# Shaping a minibinder for an ArsR family regulator

The target is an ArsR family transcriptional regulator from Thermoprotei.

Target sequence: MNEGLFLIEQILSSKNRIRILKYLLAKEKANITMISRELNIHHLNAIEHLVFLEKKGIVRRKKYGKVTIFSLNNSNPIVYSLKKFLEEIGEI

Starting minibinder: DEKEDSILRAKLKIGALLADLHLQAEEGGMKEKVFKKFSKSFAKELLALVKEFKKKPEFDEKEFNKEYAKLEEKGVKEFEKLLKKQ

Predicted structure:
């Protein structure tokens, strides 16, 4: 059972967090700079939301030298199903 | 735009609910075909509510969530009946 679904209301409570979530559902992965720039979200605030999403099992981070990439956690069936739903309705 | 954010939140809410029911269907042994038919119908109903509220000048999230809860309760009860028949 994916604990993240029960807490989905907490994920949805922040405007910036749902925008970051949608961005990653569409793009698969990004670094902090891309997210901050593309969504006009302050760097620290974007990091806070990405850490939150990582704790909920929605995203993962991986370091490639000095660069950190945040990616969707595609092994999470909730993430997979949500992405497919949004694609189906044309949101992404 | 506050209205666009409200609509996105509503769509994500629907997606999350359907994803959770899908997991329950798999765990309970429901045939994928049965779940897909149910899910398509339920999603259509929930998205129609979003469309109804989108027509208004502002997206009243409080009233939307109230109506959503009624549809959710009805649909989850239908889902549970289908699951018991499997």
């Amino acid at each position: 059972m994916n604990e993240g679904l029960f807490l989905i209301e907490q994920i949805l409570s922040s405007k910036n967090r749902i925008r970051i979530l949608k961005y990653l559902l569409a793009k698969e992965k990004a670094n902090i700079t891309m997210i901050s720039r593309e969504l006009n979200i302050h760097h620290l605030n974007a990091i806070e939301h990405l850490v939150f999403l990582e704790k909920k099992g929605i995203v993962r981070r991986k370091k490639y030298g000095k660069v950190t990439i945040f990616s969707l956690n595609n092994s999470n069936p909730i993430v997979y199903s949500l992405k497919k739903f949004l694609e189906e309705i044309g949101e992404i | 735009d506050e209205k666009e954010d409200s609509i996105l939140r509503a769509k994500l809410k629907i997606g999350a609910l359907l994803a959770d029911l899908h997991l329950q269907a798999e765990e309970g042994g429901m045939k994928e075909k049965v779940f897909k038919k149910f899910s398509k119908s339920f999603a259509k109903e929930l998205l129609a509510l979003v469309k109804e509220f989108k027509k208004k000048p502002e997206f009243d999230e409080k009233e939307f969530n109230k109506e959503y809860a009624k549809l959710e309760e009805k649909g989850v009860k239908e889902f549970e009946k289908l699951l018991k028949k499997q």

All structures and binding effects described here are computed predictions, not laboratory measurements.

## Helix 1 and the target's hydrophobic face

Problem: In round 1, what does the replacement D20V do on the binder's first helix?

Solution: Predicted binding is essentially unchanged, so the starting design remains the baseline. Aspartate rests against target L5, while valine meets target I8. Trading a charge for a small hydrophobic group brings no evident benefit here.

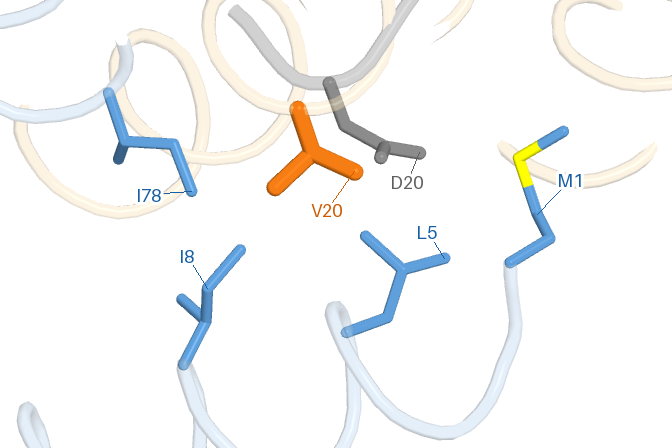
D20V near target M1, L5, I8 and I78, with the old side chain gray, the new one orange and target residues blue. These views use one predicted model apiece and draw its polar contacts as dashes; the text goes by what most predictions agree on, which may be fewer bonds.

Problem: How does A16L, one turn away, fare in round 2?

Solution: It gives a predicted gain and becomes the baseline. Alanine reaches only target I8, whereas leucine also touches target I11, L12 and L82, probably filling hydrophobic space that a methyl group leaves empty. Nearby, binder A19 now packs against target S81, and binder H22 hydrogen-bonds to it.

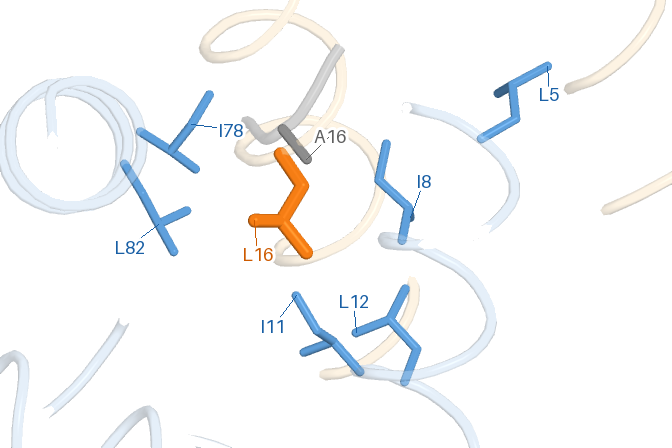
A16L among target I8, I11, L12 and L82.

Problem: Round 3 combines L8Y, L16I and L47S. What happens?

Solution: Computed binding goes down sharply, and the baseline stays. Isoleucine at 16 loses target I11 and L12, and serine on helix 2 barely reaches target F85 and I89. Tyrosine keeps its predecessor's partners and adds target E91. Thinner hydrophobic packing is a plausible cause, though no one replacement can be blamed.

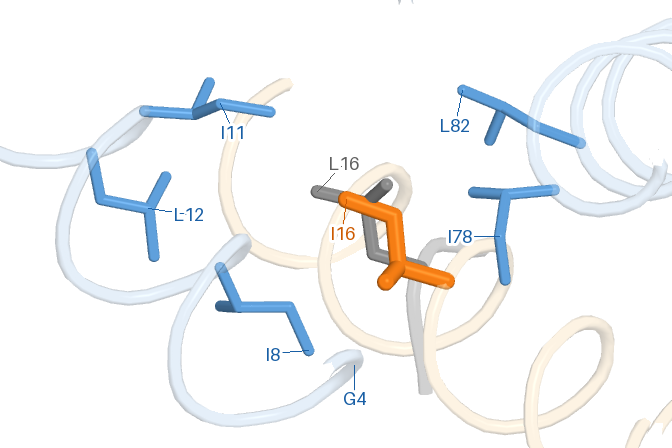
L16I beside target I8, I11, L12 and L82.

## Around target K15, F85 and S81

Problem: What do D5Y, R9F and E72G do together in round 4?

Solution: The design ranks much lower and is set aside. Tyrosine touches target R19 as well as K15, but removes a negative charge from this basic patch. Phenylalanine cannot make arginine's hydrogen bond to the backbone of target L12. Glycine gives up only a faint contact, though it may loosen helix 3.

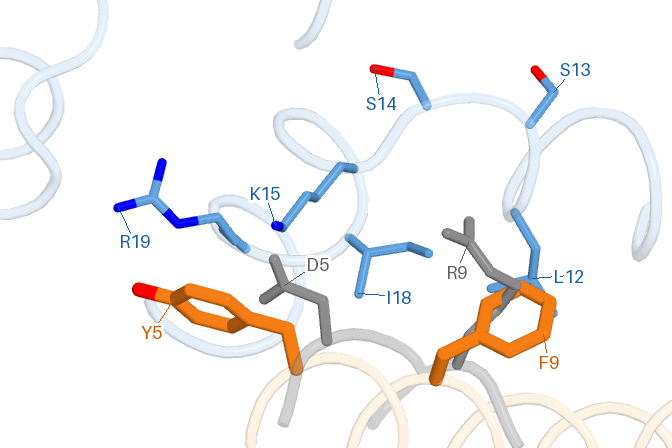
R9F and D5Y near target L12, K15, I18 and R19.

Problem: Where do K11Q, G15V and A43S take the design in round 5?

Solution: To a large predicted loss, so none is kept. The model cannot place this binder with confidence. In the baseline, binder K11 forms a salt bridge with target E91, while binder G15 and A43 graze target F85. Lost charge pairing or crowding could contribute, but without a reliable structure both are guesses.

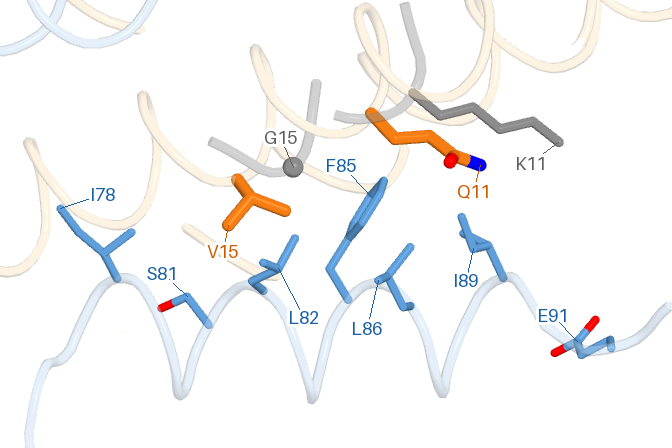
K11Q and G15V with target L82, F85, I89 and E91.

Problem: How does round 6, with R9Q, D20A and L23M, compare?

Solution: It comes out behind in the prediction, leaving the baseline in place. Glutamine preserves the backbone hydrogen bond to target L12 but stops packing against that residue. Alanine makes no lasting contact, and methionine covers target P77 and I78 as leucine does. Binder L16 also loses target I11, so several small packing losses may add up.

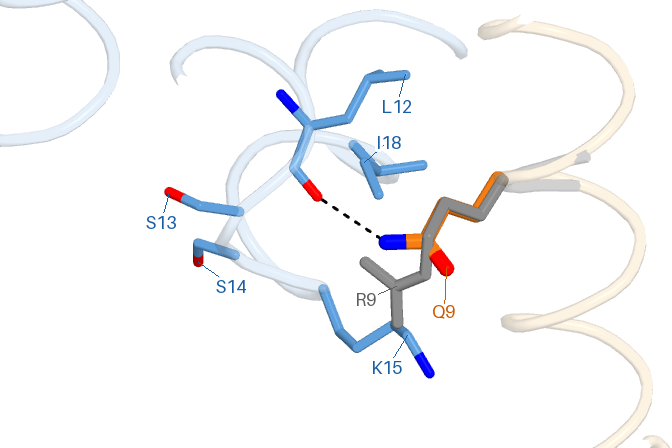
R9Q near target L12, K15 and I18.

Problem: What comes of E2T, A19Q and E72L in round 7?

Solution: The trio is predicted to impair binding and is dropped. Positions 2 and 72 hardly touch the target before or after. Glutamine at 19 adds target P77 and a hydrogen bond to target S81, but binder H22 loses its bond to that serine and binder L23 leaves the proline. The longer side chain may simply displace its neighbors.

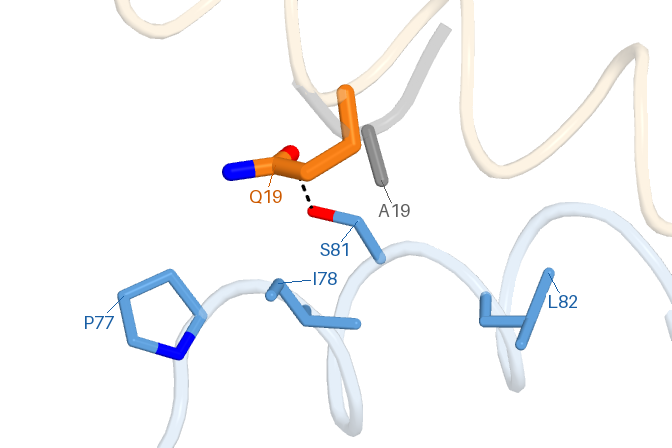
A19Q against target P77, I78, S81 and L82.

## The two ends of the binding helix

Problem: Round 8 brings D5E, L8F and D20Y. How do they fare?

Solution: Computed binding goes up, and all three join A16L in the baseline. Where aspartate 20 only grazes the target, tyrosine packs against target M1, G4 and I78 and hydrogen-bonds to the backbone of the first two. Phenylalanine keeps target I18 and K22, while glutamate leaves target K15 and just brushes R19. Broader coverage by the rings may help, but the credit belongs to the group.

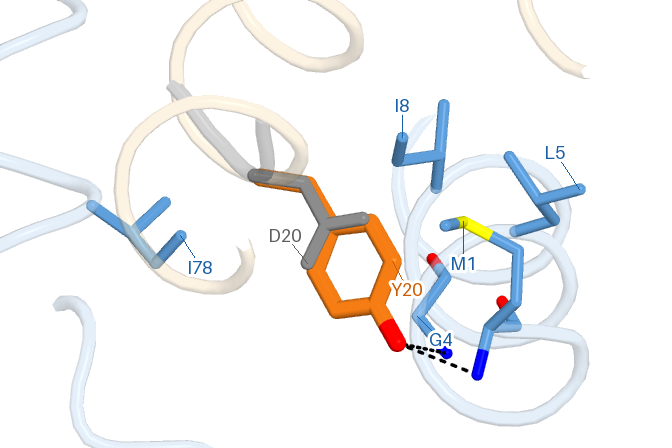
D20Y near target M1, G4 and I78.

Problem: What is the effect of I14L, Y20V and E72L in round 9?

Solution: The prediction comes out about level, and the baseline holds. Leucine 14 still meets target F85, and leucine 72 has no persistent partner. Valine touches target G4 and I8 without tyrosine's hydrogen bonds, while binder R9 regains a backbone bond to target L12 that was lost in round 8. Tyrosine looks dispensable, at least in this combination.

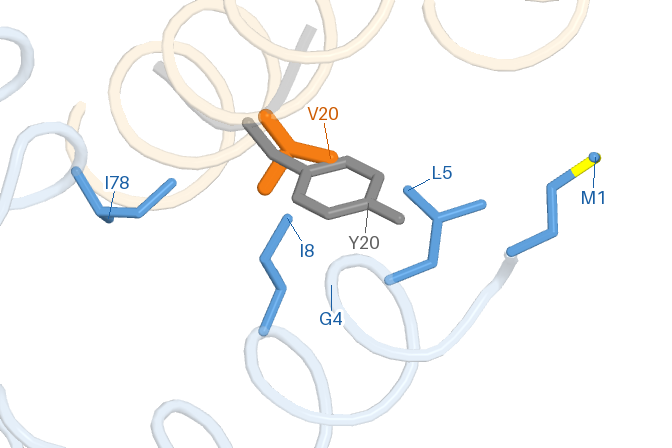
Y20V with target M1, G4, I8 and I78.

Problem: In round 10, what follows from F8Y, R9V and L23F?

Solution: Predicted binding hardly moves, so nothing carries forward. Tyrosine retains target K22 but loses I18. Valine keeps target I18 and removes a positive charge close to target K15, while phenylalanine 23 still covers target P77 and I78. Reduced repulsion might offset reduced packing, or each change may matter little.

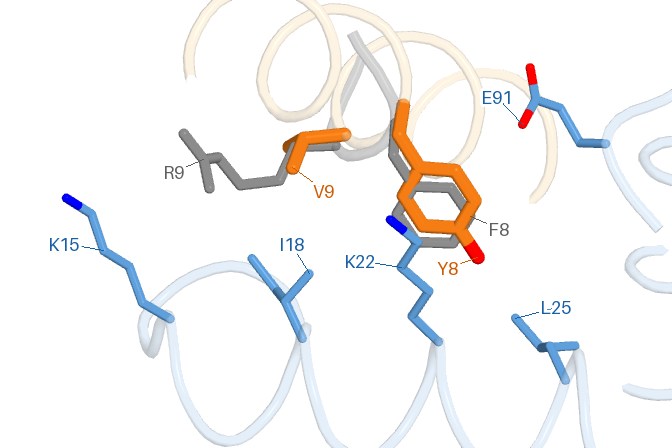
F8Y and R9V near target K15, I18 and K22.

## The core and its flanks

Problem: How does the design respond to L12Q, L16F and A19L in round 11?

Solution: It falls far behind in the prediction, and the baseline is retained. No trustworthy bound arrangement emerges. Binder L12 normally nestles among target L12, I18, L21 and L82, an oily setting that probably suits glutamine poorly. The larger side chains at 16 and 19 could also overfill their sites.

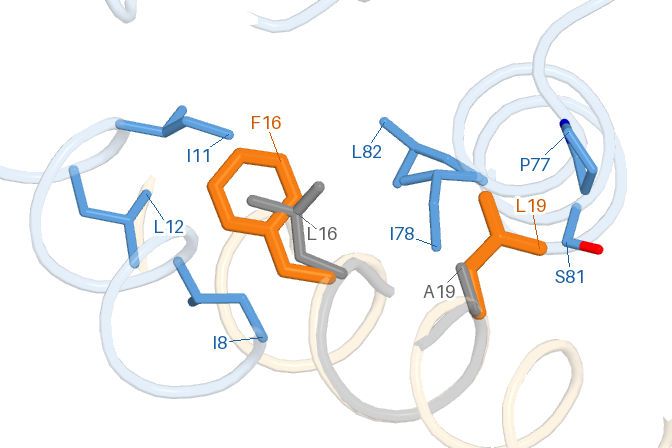
L16F and A19L laid onto the baseline's pose, with target I8, I11, L12, I78, S81 and L82.

Problem: What about L17F, L18I and L47K in round 12?

Solution: They bring a steep predicted loss and are discarded. Phenylalanine packs more fully against target L5 and I8, and isoleucine keeps target F85. Lysine holds on to target I89 but loses F85, putting a charge beside a hydrophobic patch. That may be costly, although binder L16 also slips off target L12.

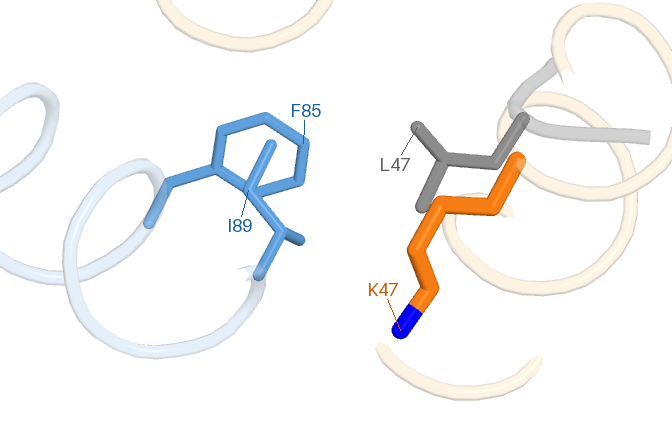
L47K beside target F85 and I89.

Problem: Round 13 tries E5L, A19L and L23V. What is the result?

Solution: This variant ranks far lower, so the baseline stands. Leucine 5 gains contact with target K15 and R19, but leucine 19 trades target I78 for L82, and valine 23 loses both target P77 and I78. Binder L16 leaves target L82 too. Extra bulk at 19 and shorter reach at 23 may unsettle this end of the helix.

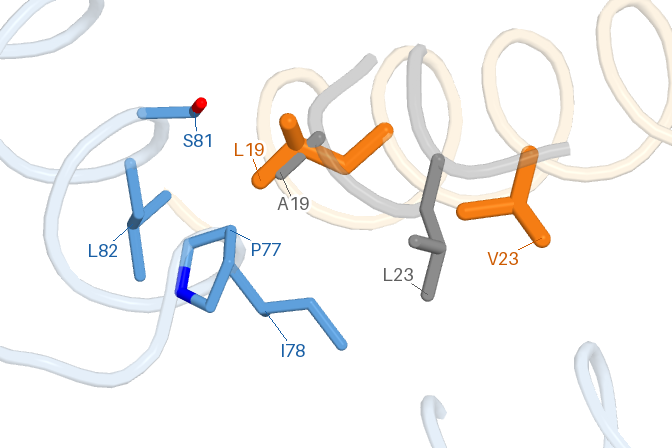
A19L and L23V near target P77, I78, S81 and L82.

## Side chains along helix 1

Problem: What does K11H do alone in round 14?

Solution: It makes no clear difference to computed binding, and lysine stays. Histidine still packs against target I89 and E91, with a hydrogen bond to E91 replacing the salt bridge. A full positive charge seems optional when the polar contact survives.

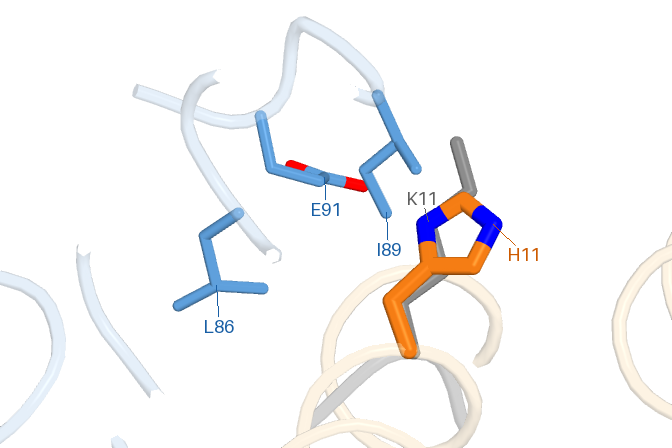
K11H next to target I89 and E91.

Problem: And A19E alone in round 15?

Solution: It is predicted to impair binding severely and is not adopted. Glutamate keeps target I78 and S81 and adds a hydrogen bond to the serine. However, binder L16 loses target L82, binder L23 loses target P77, and binder Y20 loses its bond to target G4. The site probably has little room, which fits the losses with glutamine and leucine; burying a charge may add to the cost.

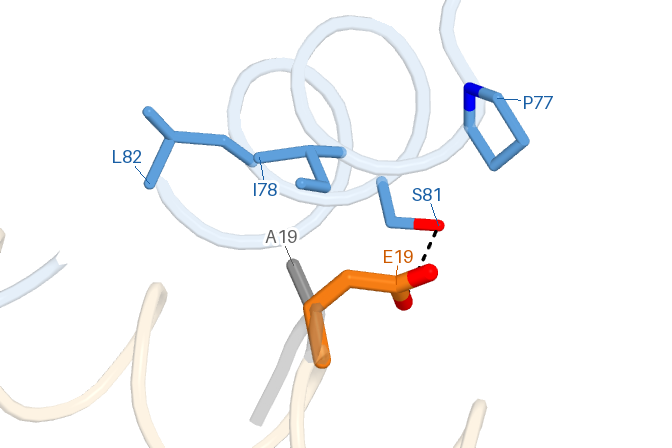
A19E among target P77, I78, S81 and L82.

Problem: How do L12M, A19R and E80L perform in round 16?

Solution: Computed binding drops a long way, and the baseline is unchanged. The complex is too uncertain for new contacts to be read. Methionine alters a core leucine, while binder E80 only skims target M1 to begin with. Arginine fits the pattern of trouble with larger residues at 19, but is not tested alone.

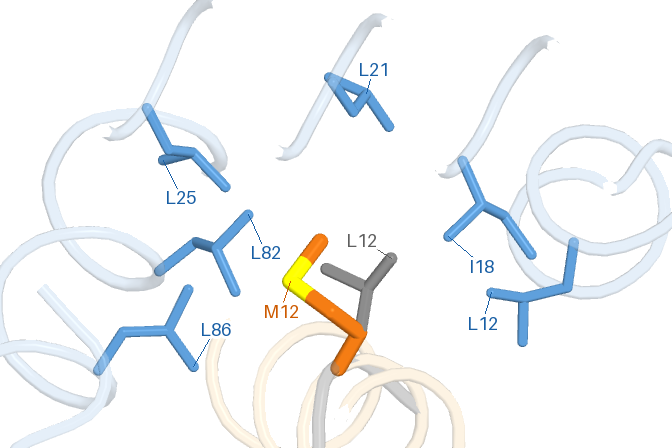
L12M laid onto the baseline's pose, with target L12, I18, L21 and L82.

Problem: In round 17, what does L18I do by itself?

Solution: The design ranks about the same, so leucine remains. Isoleucine has no steady hold on target F85, suggesting that this contact contributes little. Suspicion for round 12 therefore shifts toward L17F, L47K or the combination.

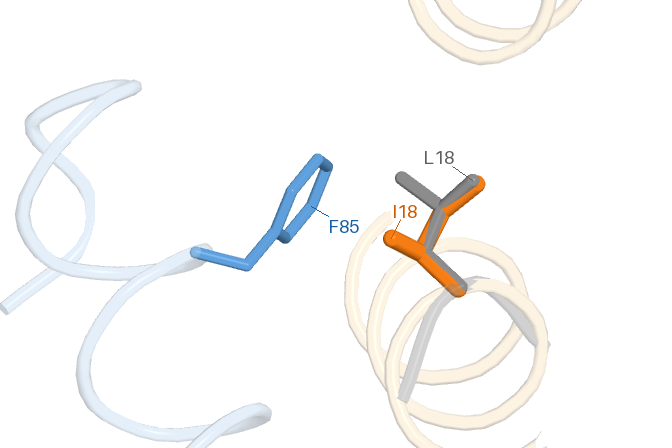
L18I beside target F85.

Problem: What happens with F8Q in round 18?

Solution: There is a predicted loss, and phenylalanine is kept. Glutamine hydrogen-bonds to target K22 but loses target I18, which binder L12 also stops touching. An exposed hydrogen bond competes with water and probably cannot repay that hydrophobic packing.

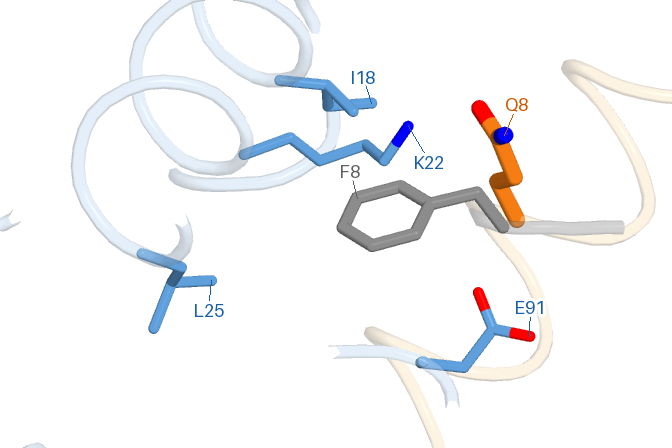
F8Q near target I18 and K22.

Problem: What does Y20F change in round 19?

Solution: Predicted binding holds roughly steady, and the baseline keeps tyrosine. Phenylalanine still packs against target G4 and I78, but loses target M1 and the backbone hydrogen bonds. The hydroxyl appears to add little, consistent with the tolerance for valine in round 9.

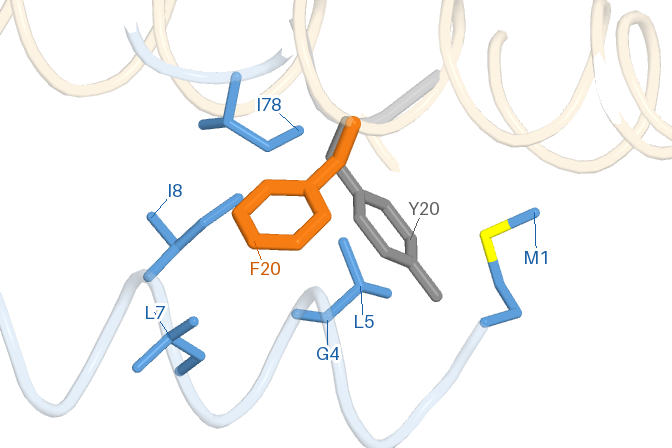
Y20F with target M1, G4 and I78.

## The whole interface

The best design comes from round 8 and carries D5E, L8F, A16L and D20Y. It ranks far above the start in predicted binding, with a confidently modelled interface.

Its sequence: DEKEESIFRAKLKIGLLLAYLHLQAEEGGMKEKVFKKFSKSFAKELLALVKEFKKKPEFDEKEFNKEYAKLEEKGVKEFEKLLKKQ

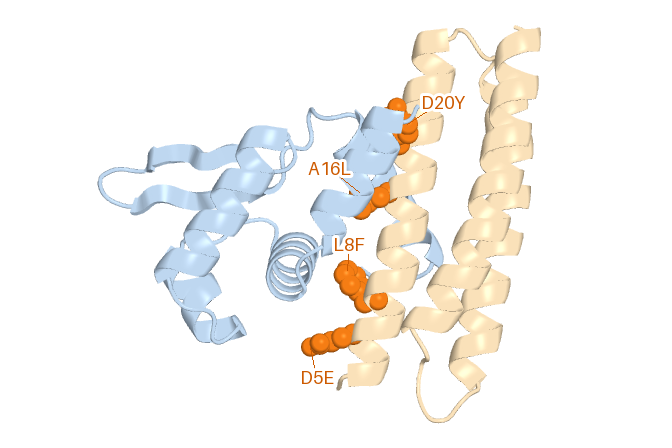
The whole final complex, with the target pale blue, the binder pale orange and side chains that differ from the start as orange spheres.

The predictions favor a hydrophobic stripe along helix 1. Leucine at binder position 16, reaching target I8, I11, L12 and L82, is the one replacement shown to give a predicted gain alone. Binder L12 fills the neighboring site, L23 covers target P77 and I78, and L47 on helix 2 covers target F85 and I89, although these three are only ever changed alongside other residues.

At the edges, the predictions favor a large hydrophobic or aromatic side chain at binder position 8 and a partner for target E91, lysine or histidine, at 11. Position 20 accepts tyrosine or phenylalanine, and position 18 leucine or isoleucine.

Above all, they favor keeping alanine at binder position 19, since every larger residue tried there appears in a lower-ranked design. They also argue against polar or charged side chains on the hydrophobic patches, and against gaining a hydrogen bond at the expense of packing.